# Substitutions in a nanobody against acylphosphatase

Our target is acylphosphatase, from the Terrabacteria group: MEKIRKHIIFRGSVQGVGFRYTAYYAAQQYGVSGWVRNLYDGSVEAEFEGTQADIDSTVACIDNGRFIRIESMEVERIPTEGGSVFSIR

Our starting nanobody, numbered sequentially along the chain, is: QLQLQESGPGLVKPSETLSLTCTVSGGSESESYERWGWIRQPPGKGLEWIGHIMNGRHKKYEPSLENRVTISVDTSKNQFSLKLSSVTAADTAVYYCARNDIRLATTHRGQGTLVTVSS

This is the structural model for those sequences.
């Protein structure tokens, strides 16, 4: 299955709730590469690279975090970079 | 045009299980990052989120209710359901089923159904 890369802005109760660590562990579980970081406006920005199914599973796993409340996502497909690491920035 | 309709008994006895079904008709097909769920409004209070299911598989419940709540999906009937066990008068509320599309930041909500818990 072909790898794709998505850029996502998560909004809601997403900072101070373990979001970045949940994203890191979810990405490791599904073999997704990319990164996650907090933005000054209270949102979380991420890039995920993997199959569509693995990215969708990663997002669903993040959404399942006990204190995480994703209210909206801005999703854009972007060119792949070919990495194998998922990092917290 | 998406339609959501709640159905089920309007009166439930204390300690028993509240059971509601949401029938979905019209609208578009299921998409990624959709949540199908339940919210309620107790008399004189604001809306309370009960829980949802995402991608037909990933269930999340309000922590204070999670020991009593189950949400299920029947894709063959375009239905999803709520069961809330061991009800008390505090569970009296208008119950709504809802579809939340996270990407569009939109929520479509049913008309609501009043469930009264009374002995």

Every structure and change in binding here is a computer prediction, not a measurement.

## Tyr33 to Arg, Met54 to Tyr

We begin with arginine in place of Tyr33 in the binder's CDR1 and tyrosine in place of Met54 in CDR2. Predicted affinity falls. Neither design can be placed reliably on the target, so contacts offer no explanation. The starting sequence remains the parent, our best design so far.

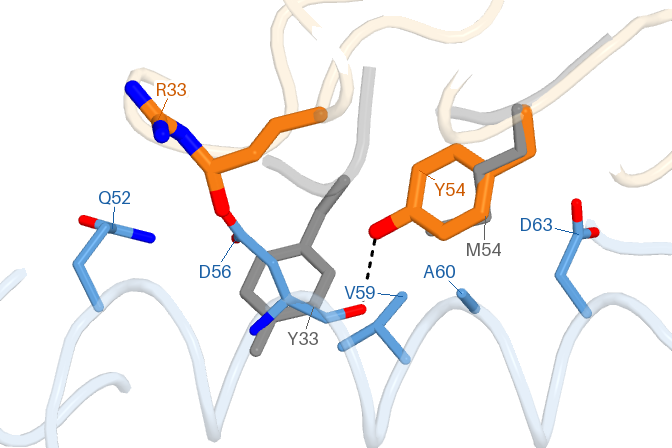
Arginine in place of Tyr33 and tyrosine in place of Met54 near target Asp56 and Asp63, with the old binder overlaid on the new pose (old side chains gray, new orange, target blue). The close-ups each come from a single predicted structure, whose polar contacts are dashed; the text counts only contacts that most of the models share.

## Lys60 to Thr, Ile102 to Leu

With threonine in place of Lys60 in CDR2 and leucine in place of Ile102 in CDR3, predicted affinity rises sharply, and a credible pose emerges. Thr60 hydrogen-bonds to target Asn64. Leu102 lies along the target strand from Ile70 to Met73, pairing backbones with Met73. Either substitution could be responsible, and both carry forward.

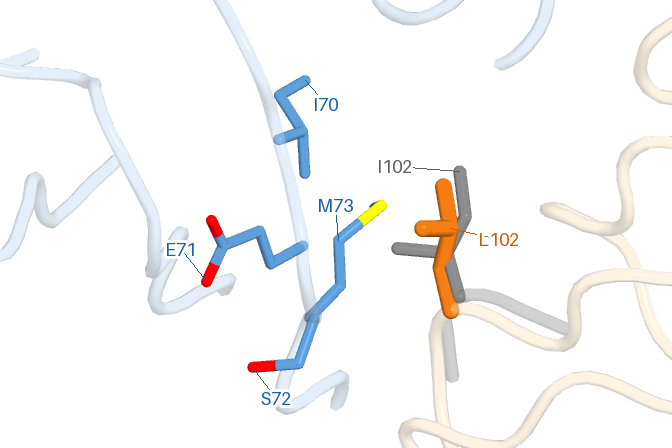
Leucine in place of Ile102, beside target Ile70 through Met73.

## Thr60 to Gln

Glutamine in place of Thr60 leaves predicted affinity about level. The hydrogen bond to target Asn64 gives way to glancing contact with Asp63 and Asn64, suggesting that this bond is dispensable. We keep the parent.

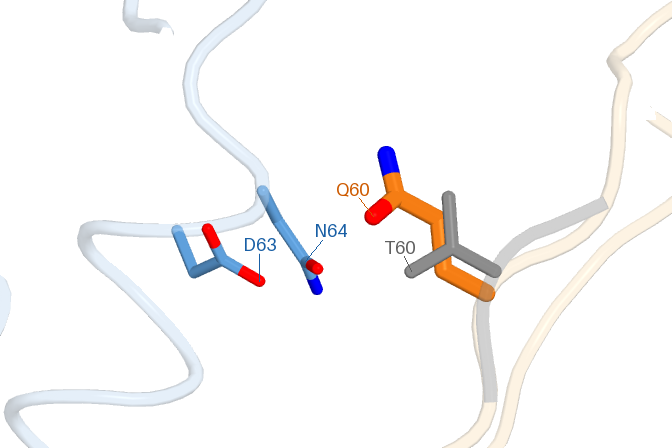
Glutamine in place of Thr60, near target Asp63 and Asn64.

## Ser32 to Leu, Arg35 to Pro

Now take leucine in place of Ser32 and proline in place of Arg35, both in CDR1. Predicted affinity falls steeply, and no reliable pose remains. In the parent, Ser32 hydrogen-bonds to target Asp56, while Arg35 forms a salt bridge with target Asp63 and bonds to the backbone of Ile70. Neither new side chain can do this, and proline may also distort the loop. We drop both.

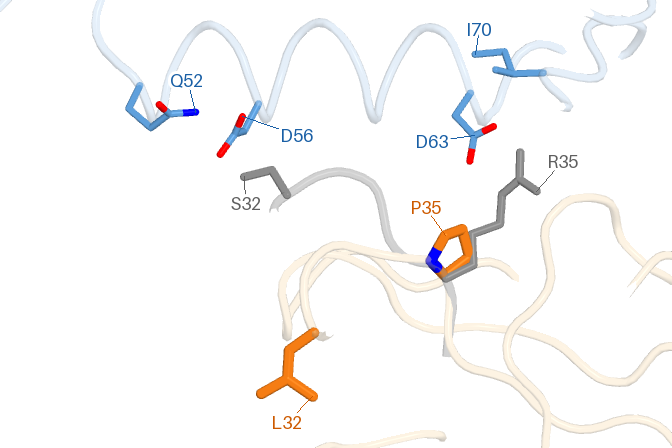
Leucine in place of Ser32 and proline in place of Arg35, overlaid on the parent's pose near target Asp56, Asp63 and Ile70.

## Arg57 to Glu, His58 to Phe

In CDR2, glutamate in place of Arg57 and phenylalanine in place of His58 make little difference to predicted affinity. Either residue at 57 only grazes target Ser57, and either ring at 58 rests on target Ser57 and Ala60. The parent stays.

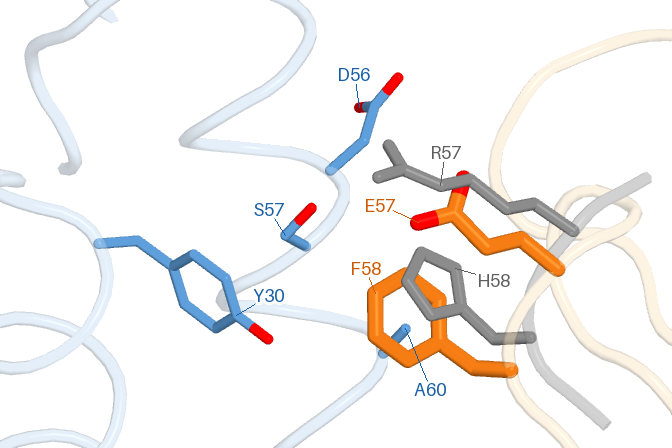
Glutamate in place of Arg57 and phenylalanine in place of His58, near target Ser57 and Ala60.

## Lys59 to Thr, Arg103 to Val

With threonine in place of Lys59 in CDR2 and valine in place of Arg103 in CDR3, predicted affinity rises. Lys59 has no lasting contact, and Thr59 just brushes target Asn64. Val103 gives up arginine's packing and hydrogen bond with target Val75, only skimming it and Met73. These contacts don't explain the gain, but we have a new parent.

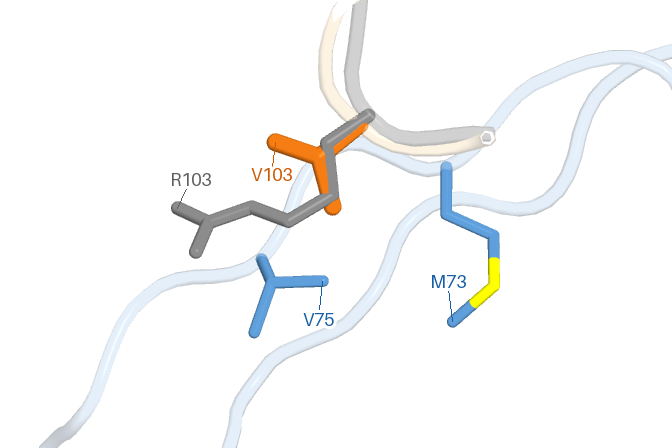
Valine in place of Arg103, near target Met73 and Val75.

## Arg35 to Lys

What about lysine in place of Arg35? Predicted affinity falls, although both the salt bridge to target Asp63 and the bond to Ile70's backbone survive. Perhaps arginine's broad guanidinium group spans the two partners better than a single amine does. Arginine stays.

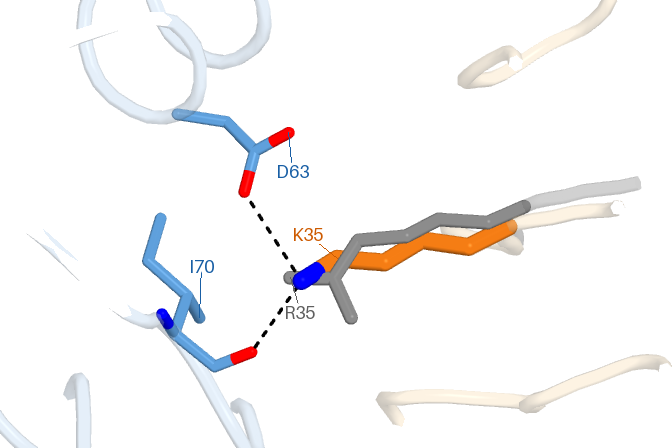
Lysine in place of Arg35, with target Asp63 and Ile70.

## His58 to Met

Methionine in place of His58 raises predicted affinity. Packing shifts along the target helix, from Ser57 and Ala60 to Ala60, Cys61 and Asn64, while binder Asn55 and Arg57 gain contacts with target Asp56. A flexible, nonpolar chain may fit this surface better than histidine. We carry it forward.

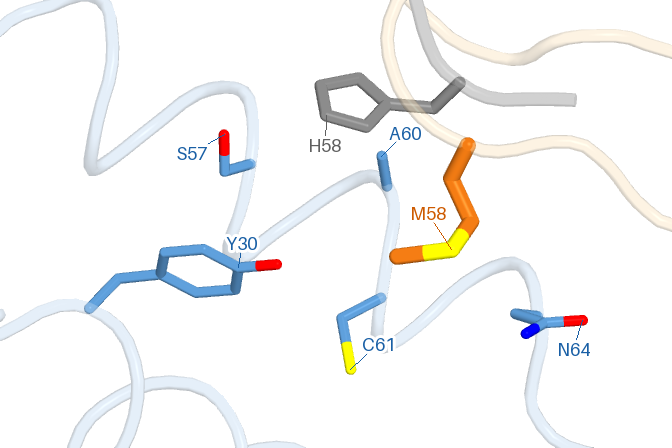
Methionine in place of His58, beside target Ala60, Cys61 and Asn64.

## Met58 to Phe, Thr60 to Gln

Next come phenylalanine in place of Met58 and glutamine in place of Thr60. Predicted affinity hardly moves. The ring covers target Ser57, Ala60 and Cys61, overlapping methionine's patch, while Gln60 loses threonine's bond to target Asn64. The parent is unchanged.

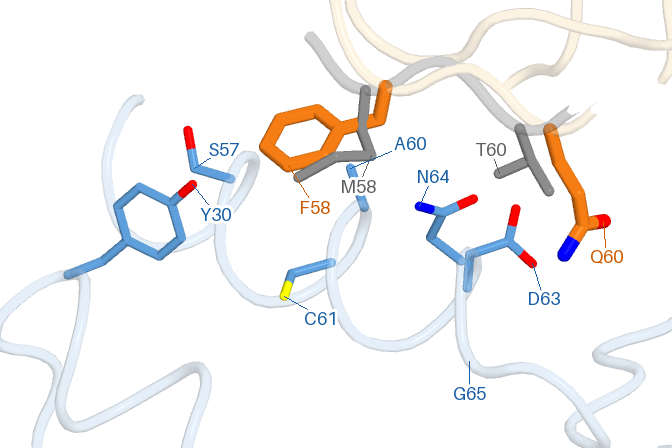
Phenylalanine in place of Met58 and glutamine in place of Thr60, near target Ala60, Cys61 and Asn64.

## Glu34 to Val, Met58 to Phe

Pair valine in place of Glu34, in CDR1, with phenylalanine in place of Met58, and predicted affinity rises. Phe58 again covers target Ser57, Ala60 and Cys61. Neither residue at 34 holds a target contact, so any contribution from valine is presumably indirect. Both join the parent.

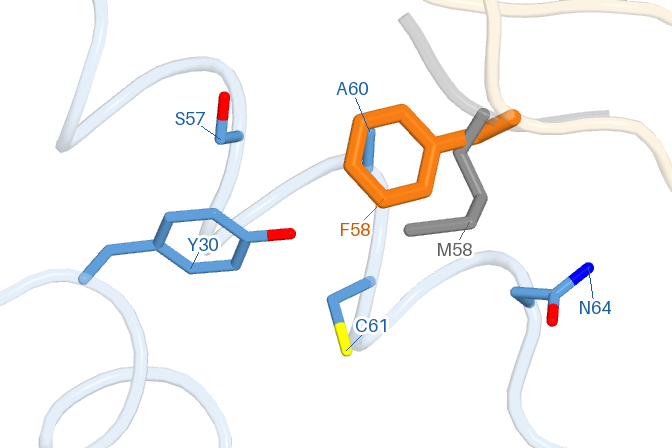
Phenylalanine in place of Met58, beside target Ser57, Ala60 and Cys61.

## Arg57 to Glu, Thr60 to Gln

This variant has glutamate in place of Arg57 and glutamine in place of Thr60, and its predicted affinity rises. Arginine's hydrogen bond to target Tyr30 disappears, and Gln60 now bonds to the backbone of target Asn64. Both substitutions appear in earlier, neutral variants, so the benefit may depend on their pairing or surroundings. We keep both.

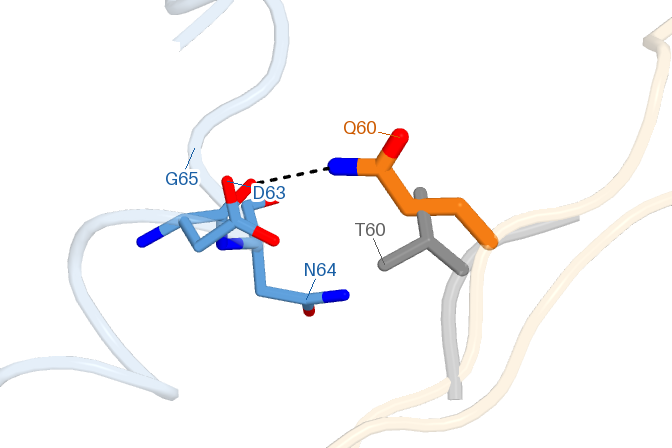
Glutamine in place of Thr60, near target Asp63, Asn64 and Gly65.

## Glu29 to Val

With valine in place of Glu29 in CDR1, predicted affinity rises. Neither residue steadily touches the target, and binder Tyr33 loses its hold on target Asp56, so the contacts leave this gain unexplained. The variant becomes the parent.

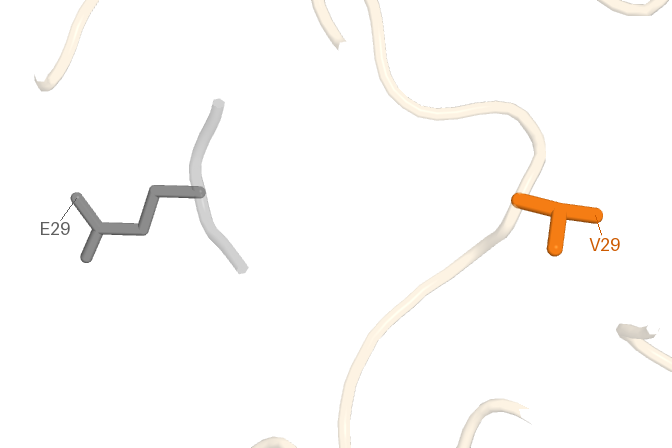
Valine in place of Glu29, with the old binder overlaid on the new pose and no target residue close enough to draw.

## Gln60 to Lys, Val103 to Leu

Lysine in place of Gln60 and leucine in place of Val103 lower predicted affinity. Lys60 trades glutamine's bond to the backbone of target Asn64 for bonds to Gly65 and Ile68, and Leu103 sits more fully against target Met73 and Val75. Contacts grow, so they don't account for the fall. The parent stands.

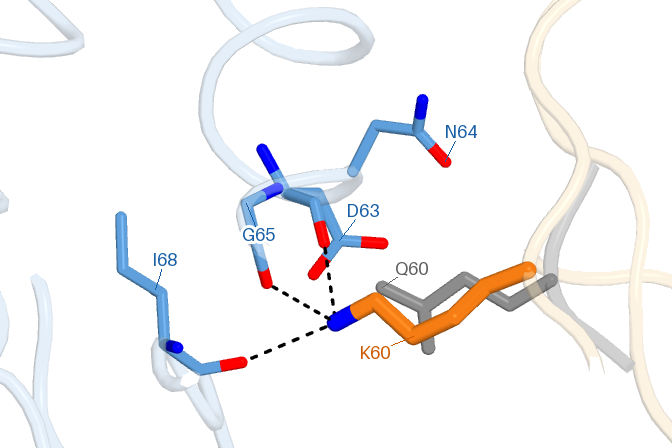
Lysine in place of Gln60, among target Asp63, Asn64, Gly65 and Ile68.

## Tyr33 to Phe

Put phenylalanine in place of Tyr33, and predicted affinity holds about steady. The hydrogen bond to target Lys6 goes, but the ring still nestles against Val59, Met73 and Val75. That suggests nonpolar packing matters more here than the hydroxyl. We retain tyrosine.

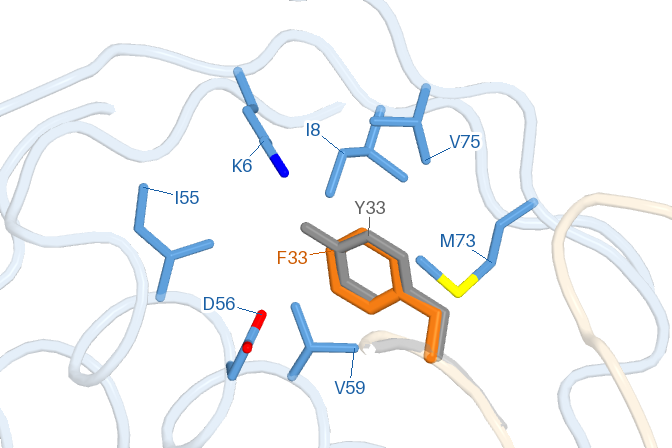
Phenylalanine in place of Tyr33, near target Lys6, Val59, Met73 and Val75.

## Arg35 to Tyr, Ala105 to Glu

With tyrosine in place of Arg35 and, in CDR3, glutamate in place of Ala105, predicted affinity falls a long way. Tyr35 hydrogen-bonds to target Asp63 and Ile70 but cannot form a salt bridge. Glu105 presses on target Ser72, which alanine only grazes. The lost charge pairing is a plausible cause, though glutamate may contribute. Neither is kept.

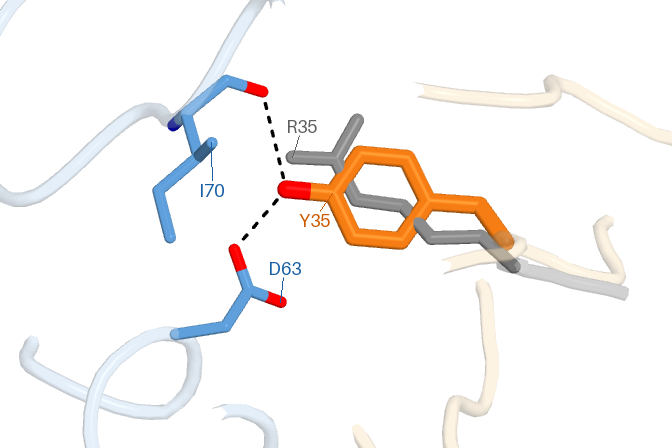
Tyrosine in place of Arg35, with target Asp63 and Ile70.

## Tyr33 to Phe, Asn55 to Leu

Phenylalanine in place of Tyr33, with leucine in place of Asn55 in CDR2, leaves predicted affinity essentially unchanged. Phe33 preserves the ring's packing. Leu55 still meets target Asp56 and exchanges a hydrogen bond to Ser57 for contact with Ala60, apparently an even trade. The parent remains.

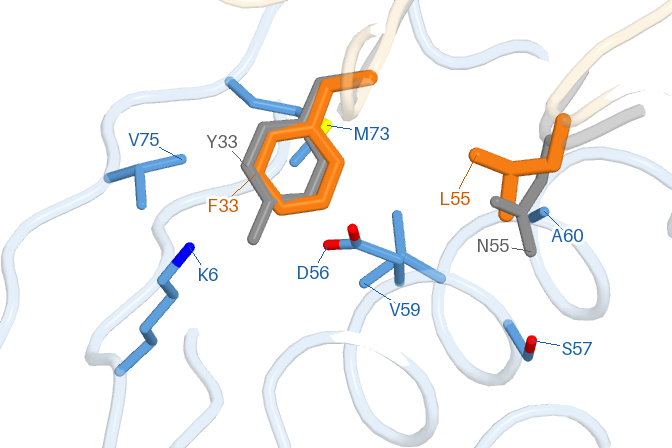
Phenylalanine in place of Tyr33 and leucine in place of Asn55, near target Asp56, Ala60 and Met73.

## What this target wants

Our best design has Val29, Val34, Glu57, Phe58, Thr59, Gln60, Leu102 and Val103, and its predicted affinity is far above the start's: QLQLQESGPGLVKPSETLSLTCTVSGGSVSESYVRWGWIRQPPGKGLEWIGHIMNGEFTQYEPSLENRVTISVDTSKNQFSLKLSSVTAADTAVYYCARNDLVLATTHRGQGTLVTVSS

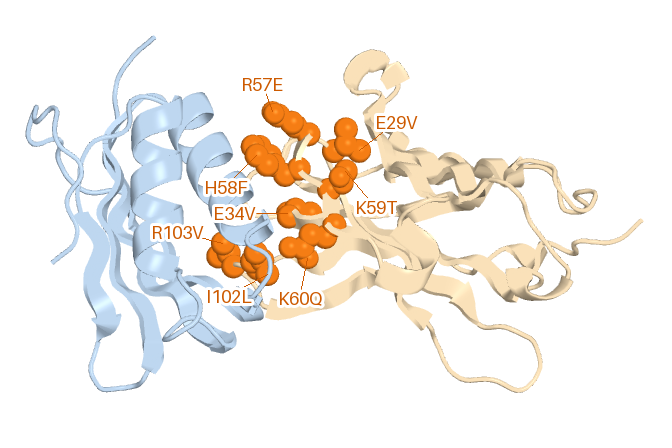
The final complex, with the target pale blue, the binder pale orange and side chains that differ from the start as orange spheres.

The predictions favor a binder that grips both the target's helix and its neighboring strand. They favor arginine at binder position 35, linking target Asp63 and Ile70, and accept either tyrosine or phenylalanine at 33, over target Val59, Met73 and Val75. Leu102 pairs backbones with target Met73. Along the helix, the preferred designs offer a small polar Ser32 to target Asp56, methionine or phenylalanine at 58 to target Ala60 and Cys61, and threonine or glutamine at 60 to target Asn64. Away from the interface, valine is preferred to glutamate at 29.

Above all, the predictions argue against replacing Arg35, even with lysine. They also suggest avoiding lysine at 60, leucine at 32, arginine at 33 and tyrosine at 54, though each of those warnings rests on paired substitutions.